# A minibinder against a PIN domain-containing protein

The target is a PIN domain-containing protein with this sequence: MKKRVGEHGQRPLRVFVLDCEALSLAVRGDRRMIAWLDLAARGEAEVVTSPMTLVEAYDGRTTEQRWDWVLSRLQVADIGKDEARQARRLLADAKSHGHKYAIDAVLAVIARQRKGQVTVFTSDVDDLEKLVPDTIVVKKV

The starting design is a helical minibinder of 82 residues: MSPRERAREFYAENPEEKEHAVDVFAHLYDLLGGDEEDAEVMREPLEFVAGDDEEFREYVRSLSPEEIRALAEAIREIREEQ

This is the structural model for those sequences.
Amino acid sequence: MKKRVGEHGQRPLRVFVLDCEALSLAVRGDRRMIAWLDLAARGEAEVVTSPMTLVEAYDGRTTEQRWDWVLSRLQVADIGKDEARQARRLLADAKSHGHKYAIDAVLAVIARQRKGQVTVFTSDVDDLEKLVPDTIVVKKV
Amino acid sequence: MSPRERAREFYAENPEEKEHAVDVFAHLYDLLGGDEEDAEVMREPLEFVAGDDEEFREYVRSLSPEEIRALAEAIREIREEQ
């Protein structure tokens, strides 16, 4: 039985991690962000965000159709006590204030927990780059 | 090399391995409706799907928006011929 595409021995899993702005762009119909979500849905990547990012982006200004489309293309990571401890450690190591960077730190924990090639889609590259290793690509949206 | 010729070359190298990439490219073309502004939106996704095929990625970088559209359209046509 033949192996499917992507099992030829080199292609890692690919994961997109979305911050609030990336999610908001998709919900508002930004064609570039929609193209990224669509190729992920077709098997090129998994898409992940945090529950805090959903709450932040989900303030009732969007249509249900667009929101449902975006939600169907992403996973929401579980965030518990251990993830919070890791996020606090990242903030401490980066000498960053939690009240400003808490959601970024949680996204960074999510990105760090994923195996494979991880790309974080964010409006603030500088902030996220302080919280993730160089092996994680940070892409401005 | 023309976008049509390059698309055929891309697929012919390993059709079974490239079948998924061709399907993704064809779907992106349909999703975006094929106008020139939307064609430019496809550039980075096309490069991403190419993965570590540096020659194809460099080719994609060299194309005009109209040529990106032609490339995606040619890949879609190859998918339909299967």
């Amino acid at each position: 039985m033949k192996k499917r595409v992507g099992e030829h021995g080199q292609r890692p899993l690919r994961v997109f991690v979305l911050d609030c702005e990336a999610l908001s762009l998709a919900v508002r119909g930004d064609r570039r962000m929609i193209a990224w979500l669509d190729l992920a849905a077709r098997g090129e990547a998994e898409v992940v965000t945090s529950p805090m990012t959903l709450v932040e982006a989900y303030d009732g200004r969007t249509t249900e159709q667009r929101w449902d489309w975006v939600l169907s293309r992403l996973q929401v990571a579980d965030i518990g006590k251990d993830e919070a401890r890791q996020a606090r450690r990242l903030l401490a190591d980066a000498k960053s204030h939690g009240h400003k960077y808490a959601i970024d730190a949680v996204l960074a924990v999510i990105a760090r927990q994923r195996k494979g090639q991880v790309t974080v889609f964010t409006s603030d590259v500088d902030d996220l780059e302080k919280l993730v290793p160089d092996t994680i690509v940070v892409k401005k949206v | 090399m023309s976008p049509r010729e390059r698309a055929r070359e891309f697929y012919a190298e390993n059709p079974e391995e490239k079948e998924h990439a061709v399907d993704v490219f064809a779907h992106l073309y349909d999703l975006l409706g094929g106008d020139e502004e939307d064609a430019e939106v496809m550039r980075e996704p096309l490069e991403f799907v190419a993965g570590d095929d540096e020659e194809f990625r460099e080719y994609v970088r060299s194309l005009s928006p109209e040529e990106i559209r032609a490339l995606a359209e040619a890949i879609r046509e190859i998918r339909e011929e299967q």

The binder's second and third helices lie against a target helix that offers nonpolar surface at Ala35, Trp36 and Leu39, bordered by the charged Arg31, Arg32, Asp38 and Arg42. The target's Arg14, Phe16, Glu44 and Lys139 extend the site.

Nothing here has been made or assayed, so every structure and binding effect is a prediction. Each mutant is built on the best design so far and compared with it, and all edited residues belong to the binder.

## 1. His20 to Ser, Phe48 to Glu

His20 hydrogen-bonds to the target's Glu44, while Phe48 rests against the target's Arg14, Phe16, Trp36 and Leu39. The mutant is predicted to bind worse, and its placement is uncertain. A carboxylate probably suits this largely nonpolar patch poorly, though the shorter Ser20 may share the blame.

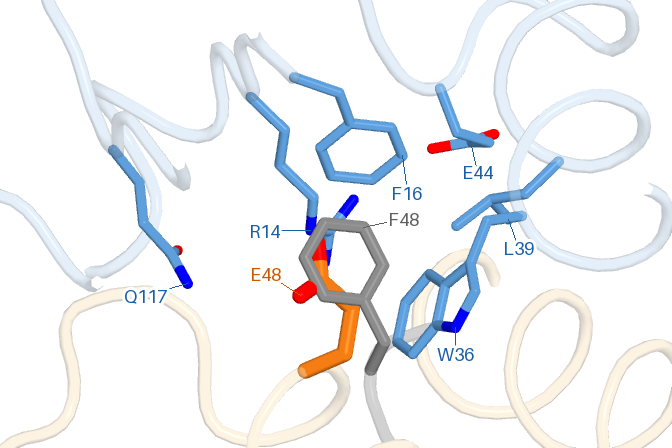
Phe48 to Glu near the target's Arg14, Phe16, Trp36 and Leu39, with the old side chain gray, the new one orange and target residues blue. The close-ups each come from a single predicted structure, whose polar contacts are dashed; the text counts only contacts that most of the models share.

## 2. Val41 to Phe, Gly51 to Gln

Val41 contacts the target's Arg32, and Gly51 only grazes the target's Arg11 and Arg14. The pair is predicted to be beneficial and is carried forward. Phe41 spreads over the target's Arg32, Ala35 and Trp36, while Gln51 lies along its Arg14 and hydrogen-bonds to it. The binder's Asp38 also gains a salt bridge to the target's Arg32. Either larger side chain may help by filling unused space.

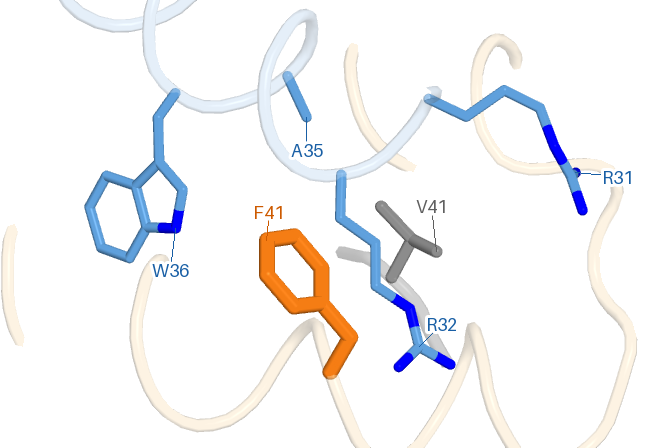
Val41 to Phe beside the target's Arg31, Arg32, Ala35 and Trp36.

## 3. Phe48 to Glu, Gln51 to Gly

Phe48 covers the patch around the target's Phe16 and Trp36, and Gln51 engages the target's Arg14. This mutant is predicted to bind far worse and finds no reliable pose. The starting design accommodates Gly51, so suspicion again falls on Glu48, which would be costly to strip of water against aromatic rings.

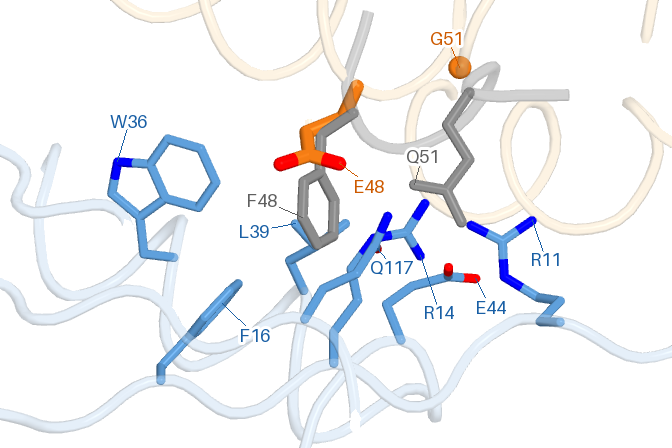
Phe48 to Glu and Gln51 to Gly, with the target's Arg14, Phe16, Trp36 and Leu39.

## 4. Leu32 to Phe, Glu44 to Arg

Leu32 leans on the target's Arg31 and Arg32. The binder's Glu44 touches the target's Trp36 and forms a salt bridge with its Lys139. Together the edits are predicted to be strongly deleterious, leaving the binding mode unresolved. Arg44 would put like charges side by side, and Phe32 may be too bulky.

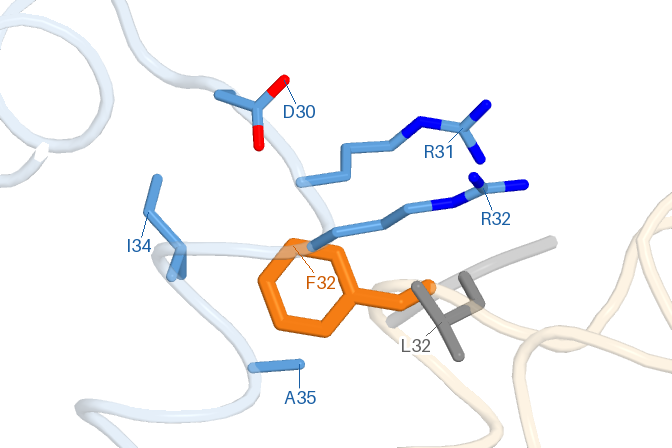
Leu32 to Phe, overlaid on the earlier design's pose, near the target's Arg31, Arg32 and Ala35.

## 5. Ile75 to Ala

Ile75, in the fifth helix, has no lasting contact with the target. The mutant is predicted to bind better and becomes the best design so far. Ala75 is no more involved, but the binder's Asp35 gains a salt bridge to the target's Arg31, and His27 settles against the target's Asp38. Other contacts lapse, including that of Phe41 with the target's Ala35. The benefit is presumably indirect, and the contacts do not explain it.

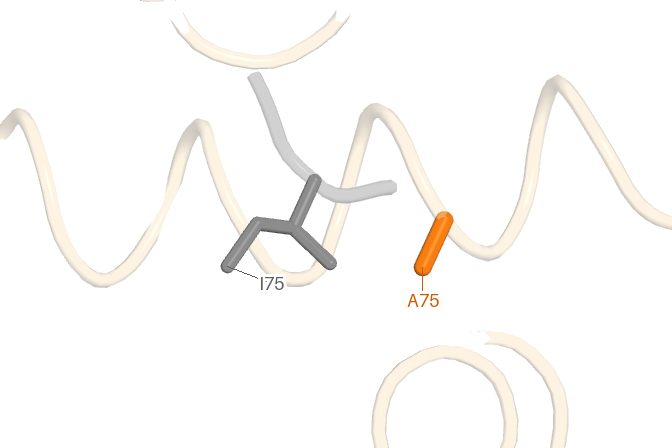
Ile75 to Ala, with no target residue near enough to draw.

## 6. Leu32 to Lys, Phe41 to Tyr

Leu32 now touches the target's Arg31 and Ala35, and Phe41 its Arg32. Much worse binding is predicted, with no dependable placement. Lys32 brings positive charge toward the target's arginines, a plausible source of repulsion, but the hydroxyl of Tyr41 cannot be cleared of a part.

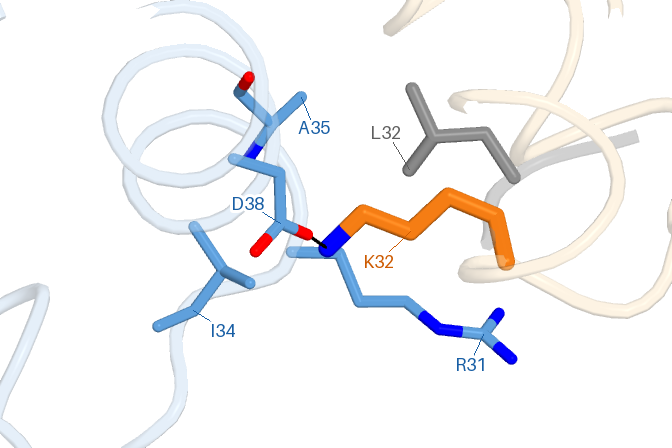
Leu32 to Lys beside the target's Arg31, Ile34, Ala35 and Asp38.

## 7. Phe41 to Pro, Glu55 to Gln

Phe41 lies against the target's Arg32, whereas Glu55 has no steady partner on the target. The combination is predicted to be about neutral and is not kept. Pro41 still touches that arginine, but the pose shifts and the binder's Asp38 loses its salt bridges to the target's Arg31 and Arg32. Why this costs so little is unclear, but an aromatic ring at position 41 seems not to be essential.

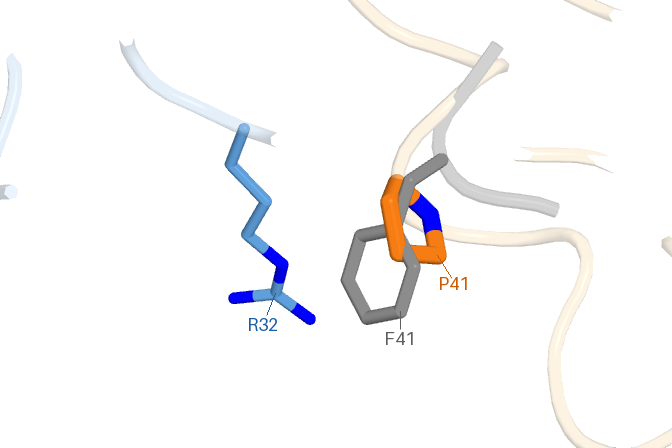
Phe41 to Pro next to the target's Arg32.

## 8. Val49 to Ile

Val49 sits against the target's Leu39 and Glu44. The single edit is predicted to be deleterious. Ile49 keeps only the first of those contacts, although Phe41 regains the target's Ala35 and Trp36. The space may be too tight for even one extra carbon.

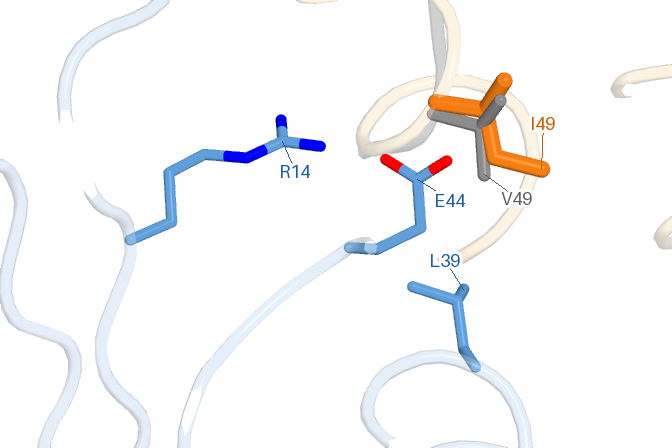
Val49 to Ile among the target's Arg14, Leu39 and Glu44.

## 9. Phe41 to Leu, Asp52 to Glu

Phe41 contacts the target's Arg32, and Asp52, in a loop, forms a salt bridge with the target's Arg14. The mutant is predicted to bind worse. Both contacts survive, and Glu52 also reaches the target's Pro12. However, the binder's Asp35 and Asp38 lose salt bridges to the target's Arg31 and Arg32, respectively. These losses may matter, although similar ones are tolerated in mutant 7.

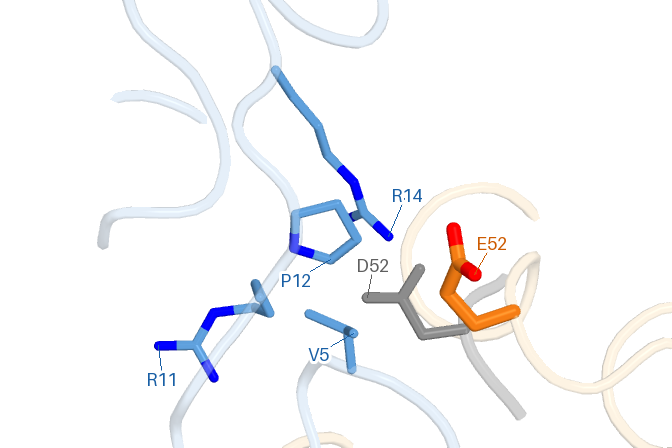
Asp52 to Glu near the target's Arg11, Pro12 and Arg14.

## 10. His20 to Tyr, Val24 to Gln

His20 hydrogen-bonds to the target's Glu44, and Val24 merely brushes the target's Leu39, Arg42 and Glu44. The prediction is for worse binding. Tyr20 preserves the hydrogen bond and Gln24 adds one to the target's Arg42, but the pose moves and the binder's Asp35 loses the target's Arg31. An exposed hydrogen bond, competing with water, may not repay that rearrangement.

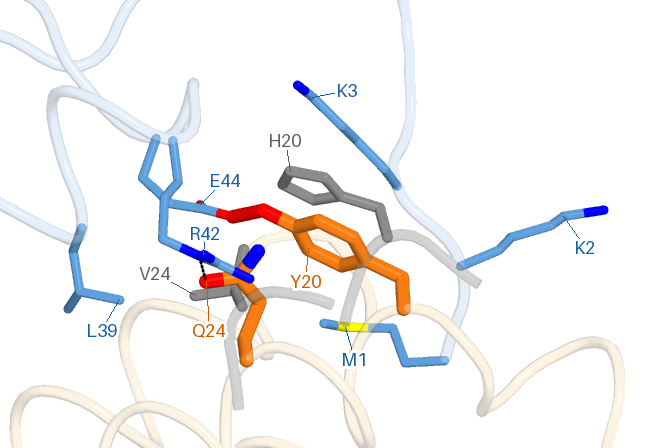
His20 to Tyr and Val24 to Gln, with the target's Leu39, Arg42 and Glu44.

## 11. Phe10 to Ile

Phe10 belongs to the first helix and holds no steady contact with the target. Replacing it is predicted to be deleterious. Ile10 has no such contact either, and the interface even gains a hydrogen bond from Gln51 to the target's Arg14. The contacts offer no explanation, but the ring may support the binder's own fold.

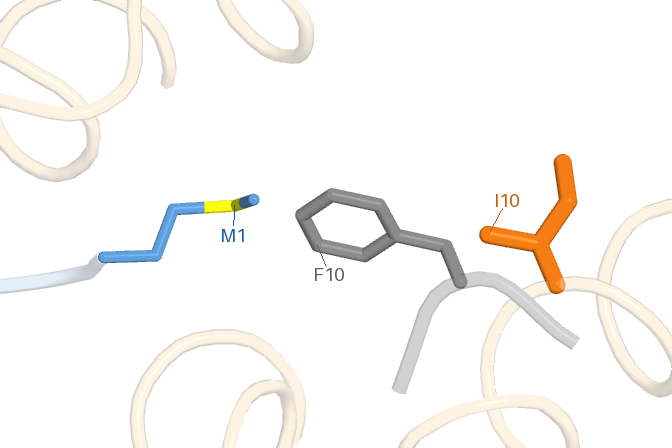
Phe10 to Ile, with the target's Met1.

## 12. Leu31 to Tyr, Glu55 to Lys

Leu31 rests on the target's Ala35, while Glu55 has no regular target contact. This mutant is predicted to bind worse. Tyr31 meets the target's Ile34 and Asp38 instead and makes a backbone hydrogen bond with its Arg31, but the binder's Asp35 loses its salt bridge to that arginine. The ring may fit less well than leucine, or Lys55, though unengaged, may be unwelcome near so basic a surface.

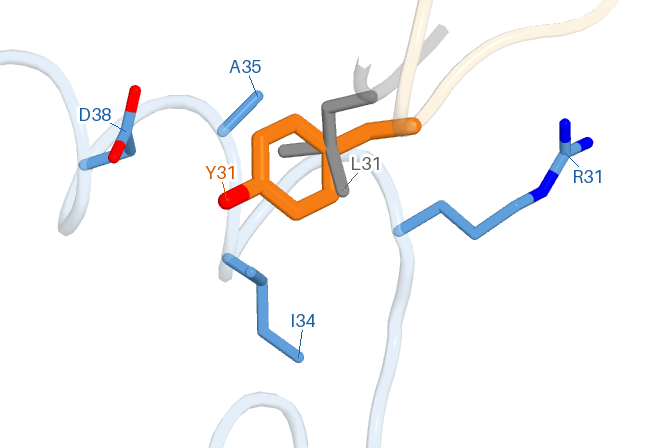
Leu31 to Tyr beside the target's Arg31, Ile34, Ala35 and Asp38.

## 13. His20 to Asn, Val49 to Tyr

His20 and Val49 both touch the target's Glu44, and Val49 also meets its Leu39. The mutant is predicted to bind far worse. Asn20 retains a hydrogen bond but loses the packing, while Tyr49 keeps valine's partners and reaches the target's Arg4. Elsewhere, salt bridges to the target's Arg31 and Arg32 disappear, as does the backbone hydrogen bond between Phe48 and the target's Arg14. Crowding at position 49 would agree with mutant 8, though Asn20 may contribute.

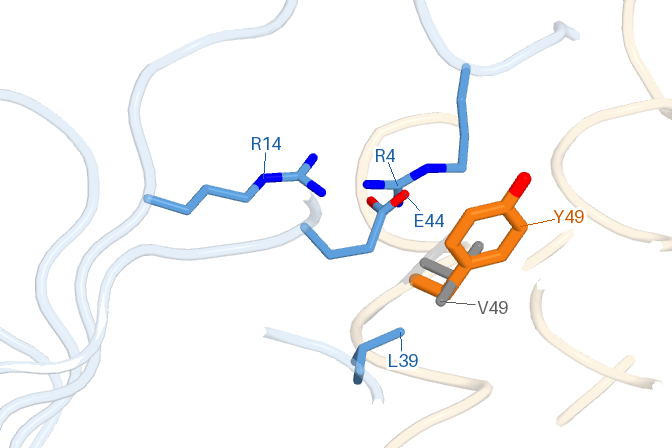
Val49 to Tyr among the target's Arg4, Arg14, Leu39 and Glu44.

## 14. Leu31 to Ala, Leu32 to Ile

Both leucines touch the target's Ala35, and Leu32 also lies along its Arg31. The edits are predicted to be deleterious. Ala31 contacts the target's Asp38 instead, and Ile32 stays on Ala35 but exchanges packing against Arg31 for a backbone hydrogen bond. His27 loses its hydrogen bond to the target's Asp38, and two nearby salt bridges break. Leucine's length and shape probably seat this end of the helix better.

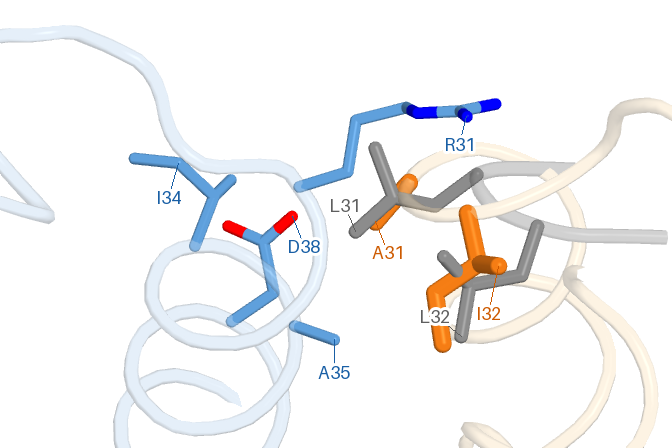
Leu31 to Ala and Leu32 to Ile, facing the target's Arg31, Ile34, Ala35 and Asp38.

## 15. Val24 to Tyr, Glu44 to Gln

Val24 scarcely reaches the target's Leu39, Arg42 and Glu44. The binder's Glu44 lies against the target's Trp36 and pairs with its Lys139. The mutant is predicted to bind better, and both edits are retained. In a shifted pose, Tyr24 contacts the target's Leu39 and Arg42 and hydrogen-bonds to the backbone of its Ala35. Gln44 keeps both partners, with a hydrogen bond replacing the salt bridge. Tyrosine plausibly fills a gap in a way Gln24 does not, but neither edit is tried alone.

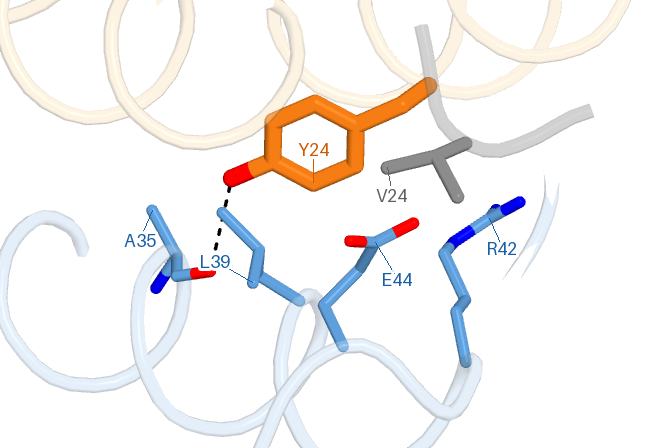
Val24 to Tyr beside the target's Ala35, Leu39, Arg42 and Glu44.

## 16. His27 to Met, Asp35 to Tyr

His27 lies against the target's Asp38 and Arg42 and hydrogen-bonds to the aspartate. Asp35 now has no persistent target contact. The pair is predicted to be highly deleterious, and no clear pose emerges. Methionine cannot reproduce the hydrogen bond, which is a likely cause, while Tyr35 could disturb its loop.

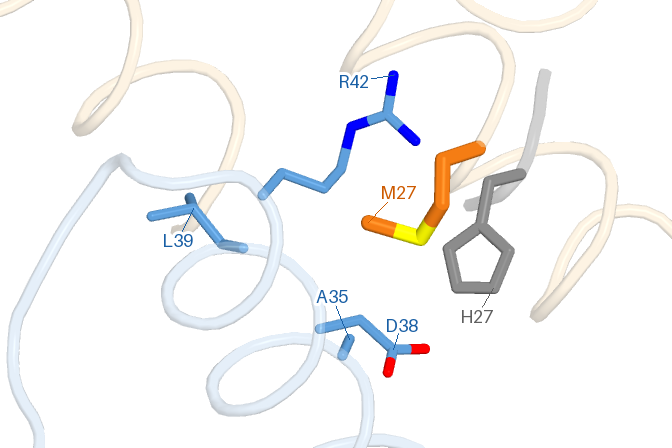
His27 to Met near the target's Ala35, Asp38, Leu39 and Arg42.

## 17. Ala21 to Leu, Phe48 to Tyr

Ala21 makes no steady contact with the target, whereas Phe48 touches the target's Arg14, Phe16, Trp36 and Leu39. Better binding is predicted, making this the best design so far. Tyr48 keeps the first three partners. Leu21 meets the target's Val5, as does the binder's Lys18, and the binder's Glu17 forms a backbone-to-backbone hydrogen bond with that valine. His20 trades its hydrogen bond to the target's Glu44 for contact with its Arg4. Recruiting the target's N-terminal loop may account for the gain, though the two edits cannot be separated.

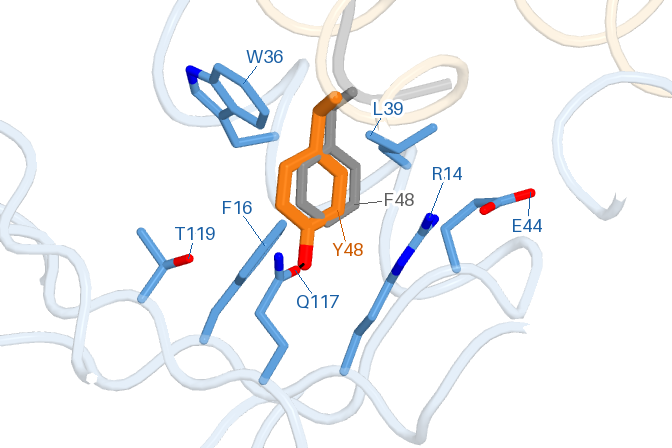
Phe48 to Tyr among the target's Arg14, Phe16, Trp36 and Leu39.

## 18. Gln51 to Ser, Phe56 to Asp

Gln51 lies along the target's Arg14 and hydrogen-bonds to its Gln117, while Phe56 touches the target's Val5. The mutant is predicted to bind much worse. Ser51 hydrogen-bonds to the target's Arg14, but Asp56 finds no partner, and Glu17, Lys18 and His20 all lose interactions with the target's Val5. Replacing a ring with a charge probably undermines the loop's nonpolar seat, with the shorter Ser51 perhaps adding to the loss.

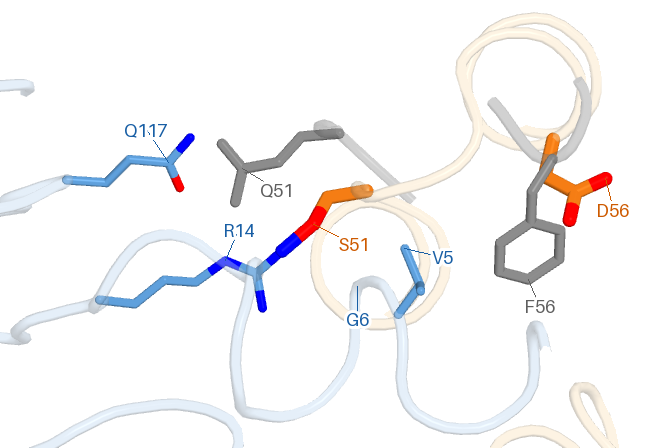
Gln51 to Ser and Phe56 to Asp, with the target's Val5, Gly6, Arg14 and Gln117.

## 19. Leu28 to Ala, Leu32 to Arg

Leu28 contacts the target's Ala35, and Leu32 its Arg31 and Arg32. These edits are predicted to be severely deleterious, and the binder cannot be placed with confidence. Ala28 likely leaves a gap, while the new arginine, like the lysine in mutant 6, would face positive charge on the target.

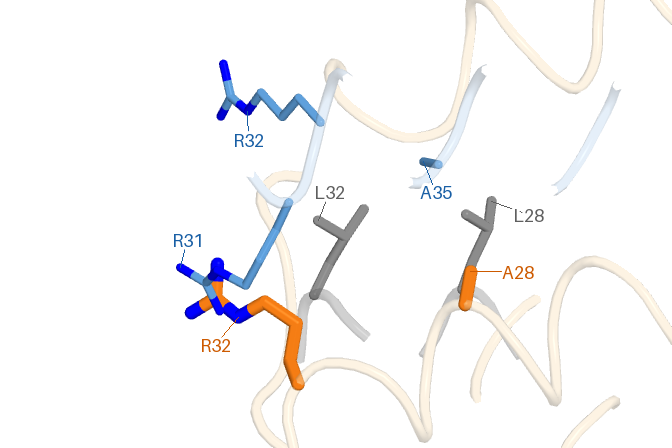
Leu32 to Arg and Leu28 to Ala, overlaid on the earlier design's pose, near the target's Arg31, Arg32 and Ala35.

## The final design

The best design overall is mutant 17: MSPRERAREFYAENPEEKEHLVDYFAHLYDLLGGDEEDAEFMRQPLEYVAQDDEEFREYVRSLSPEEIRALAEAAREIREEQ

It carries Leu21, Tyr24, Phe41, Gln44, Tyr48, Gln51 and Ala75. It is predicted to bind far better than the starting design, and its interface is modelled with confidence.

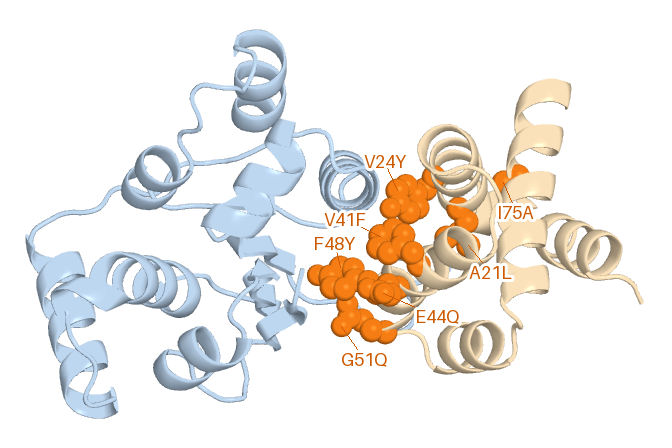
The final complex, with the target pale blue, the binder pale orange and the side chains that differ from the start as orange spheres.

## What this target wants from a binder

The predictions favor a nonpolar center with polar edges, although most evidence comes from paired edits. The binder's position 48 suits an aromatic ring against the target's Arg14, Phe16 and Trp36, with a small valine beside it at 49. Leucines at 28, 31 and 32 cover the target's Ala35 and neighboring arginines, and Tyr24 spans its Leu39 and Arg42. Phenylalanine fits position 41 but appears replaceable. Leu21 and Phe56 offer a hydrophobic seat to the target's Val5.

At the edges, the favored designs pair Asp23, Asp38 and Asp52 with the target's Arg42, Arg32 and Arg14, respectively. They keep hydrogen bonds from His27 to the target's Asp38, from Gln44 to its Lys139 and from Gln51 to its Gln117.

The predictions argue against negative charge at binder positions 48 and 56, positive charge at 32 and 44, and extra bulk at 49. Away from the interface, they favor keeping Phe10 and having alanine at 75.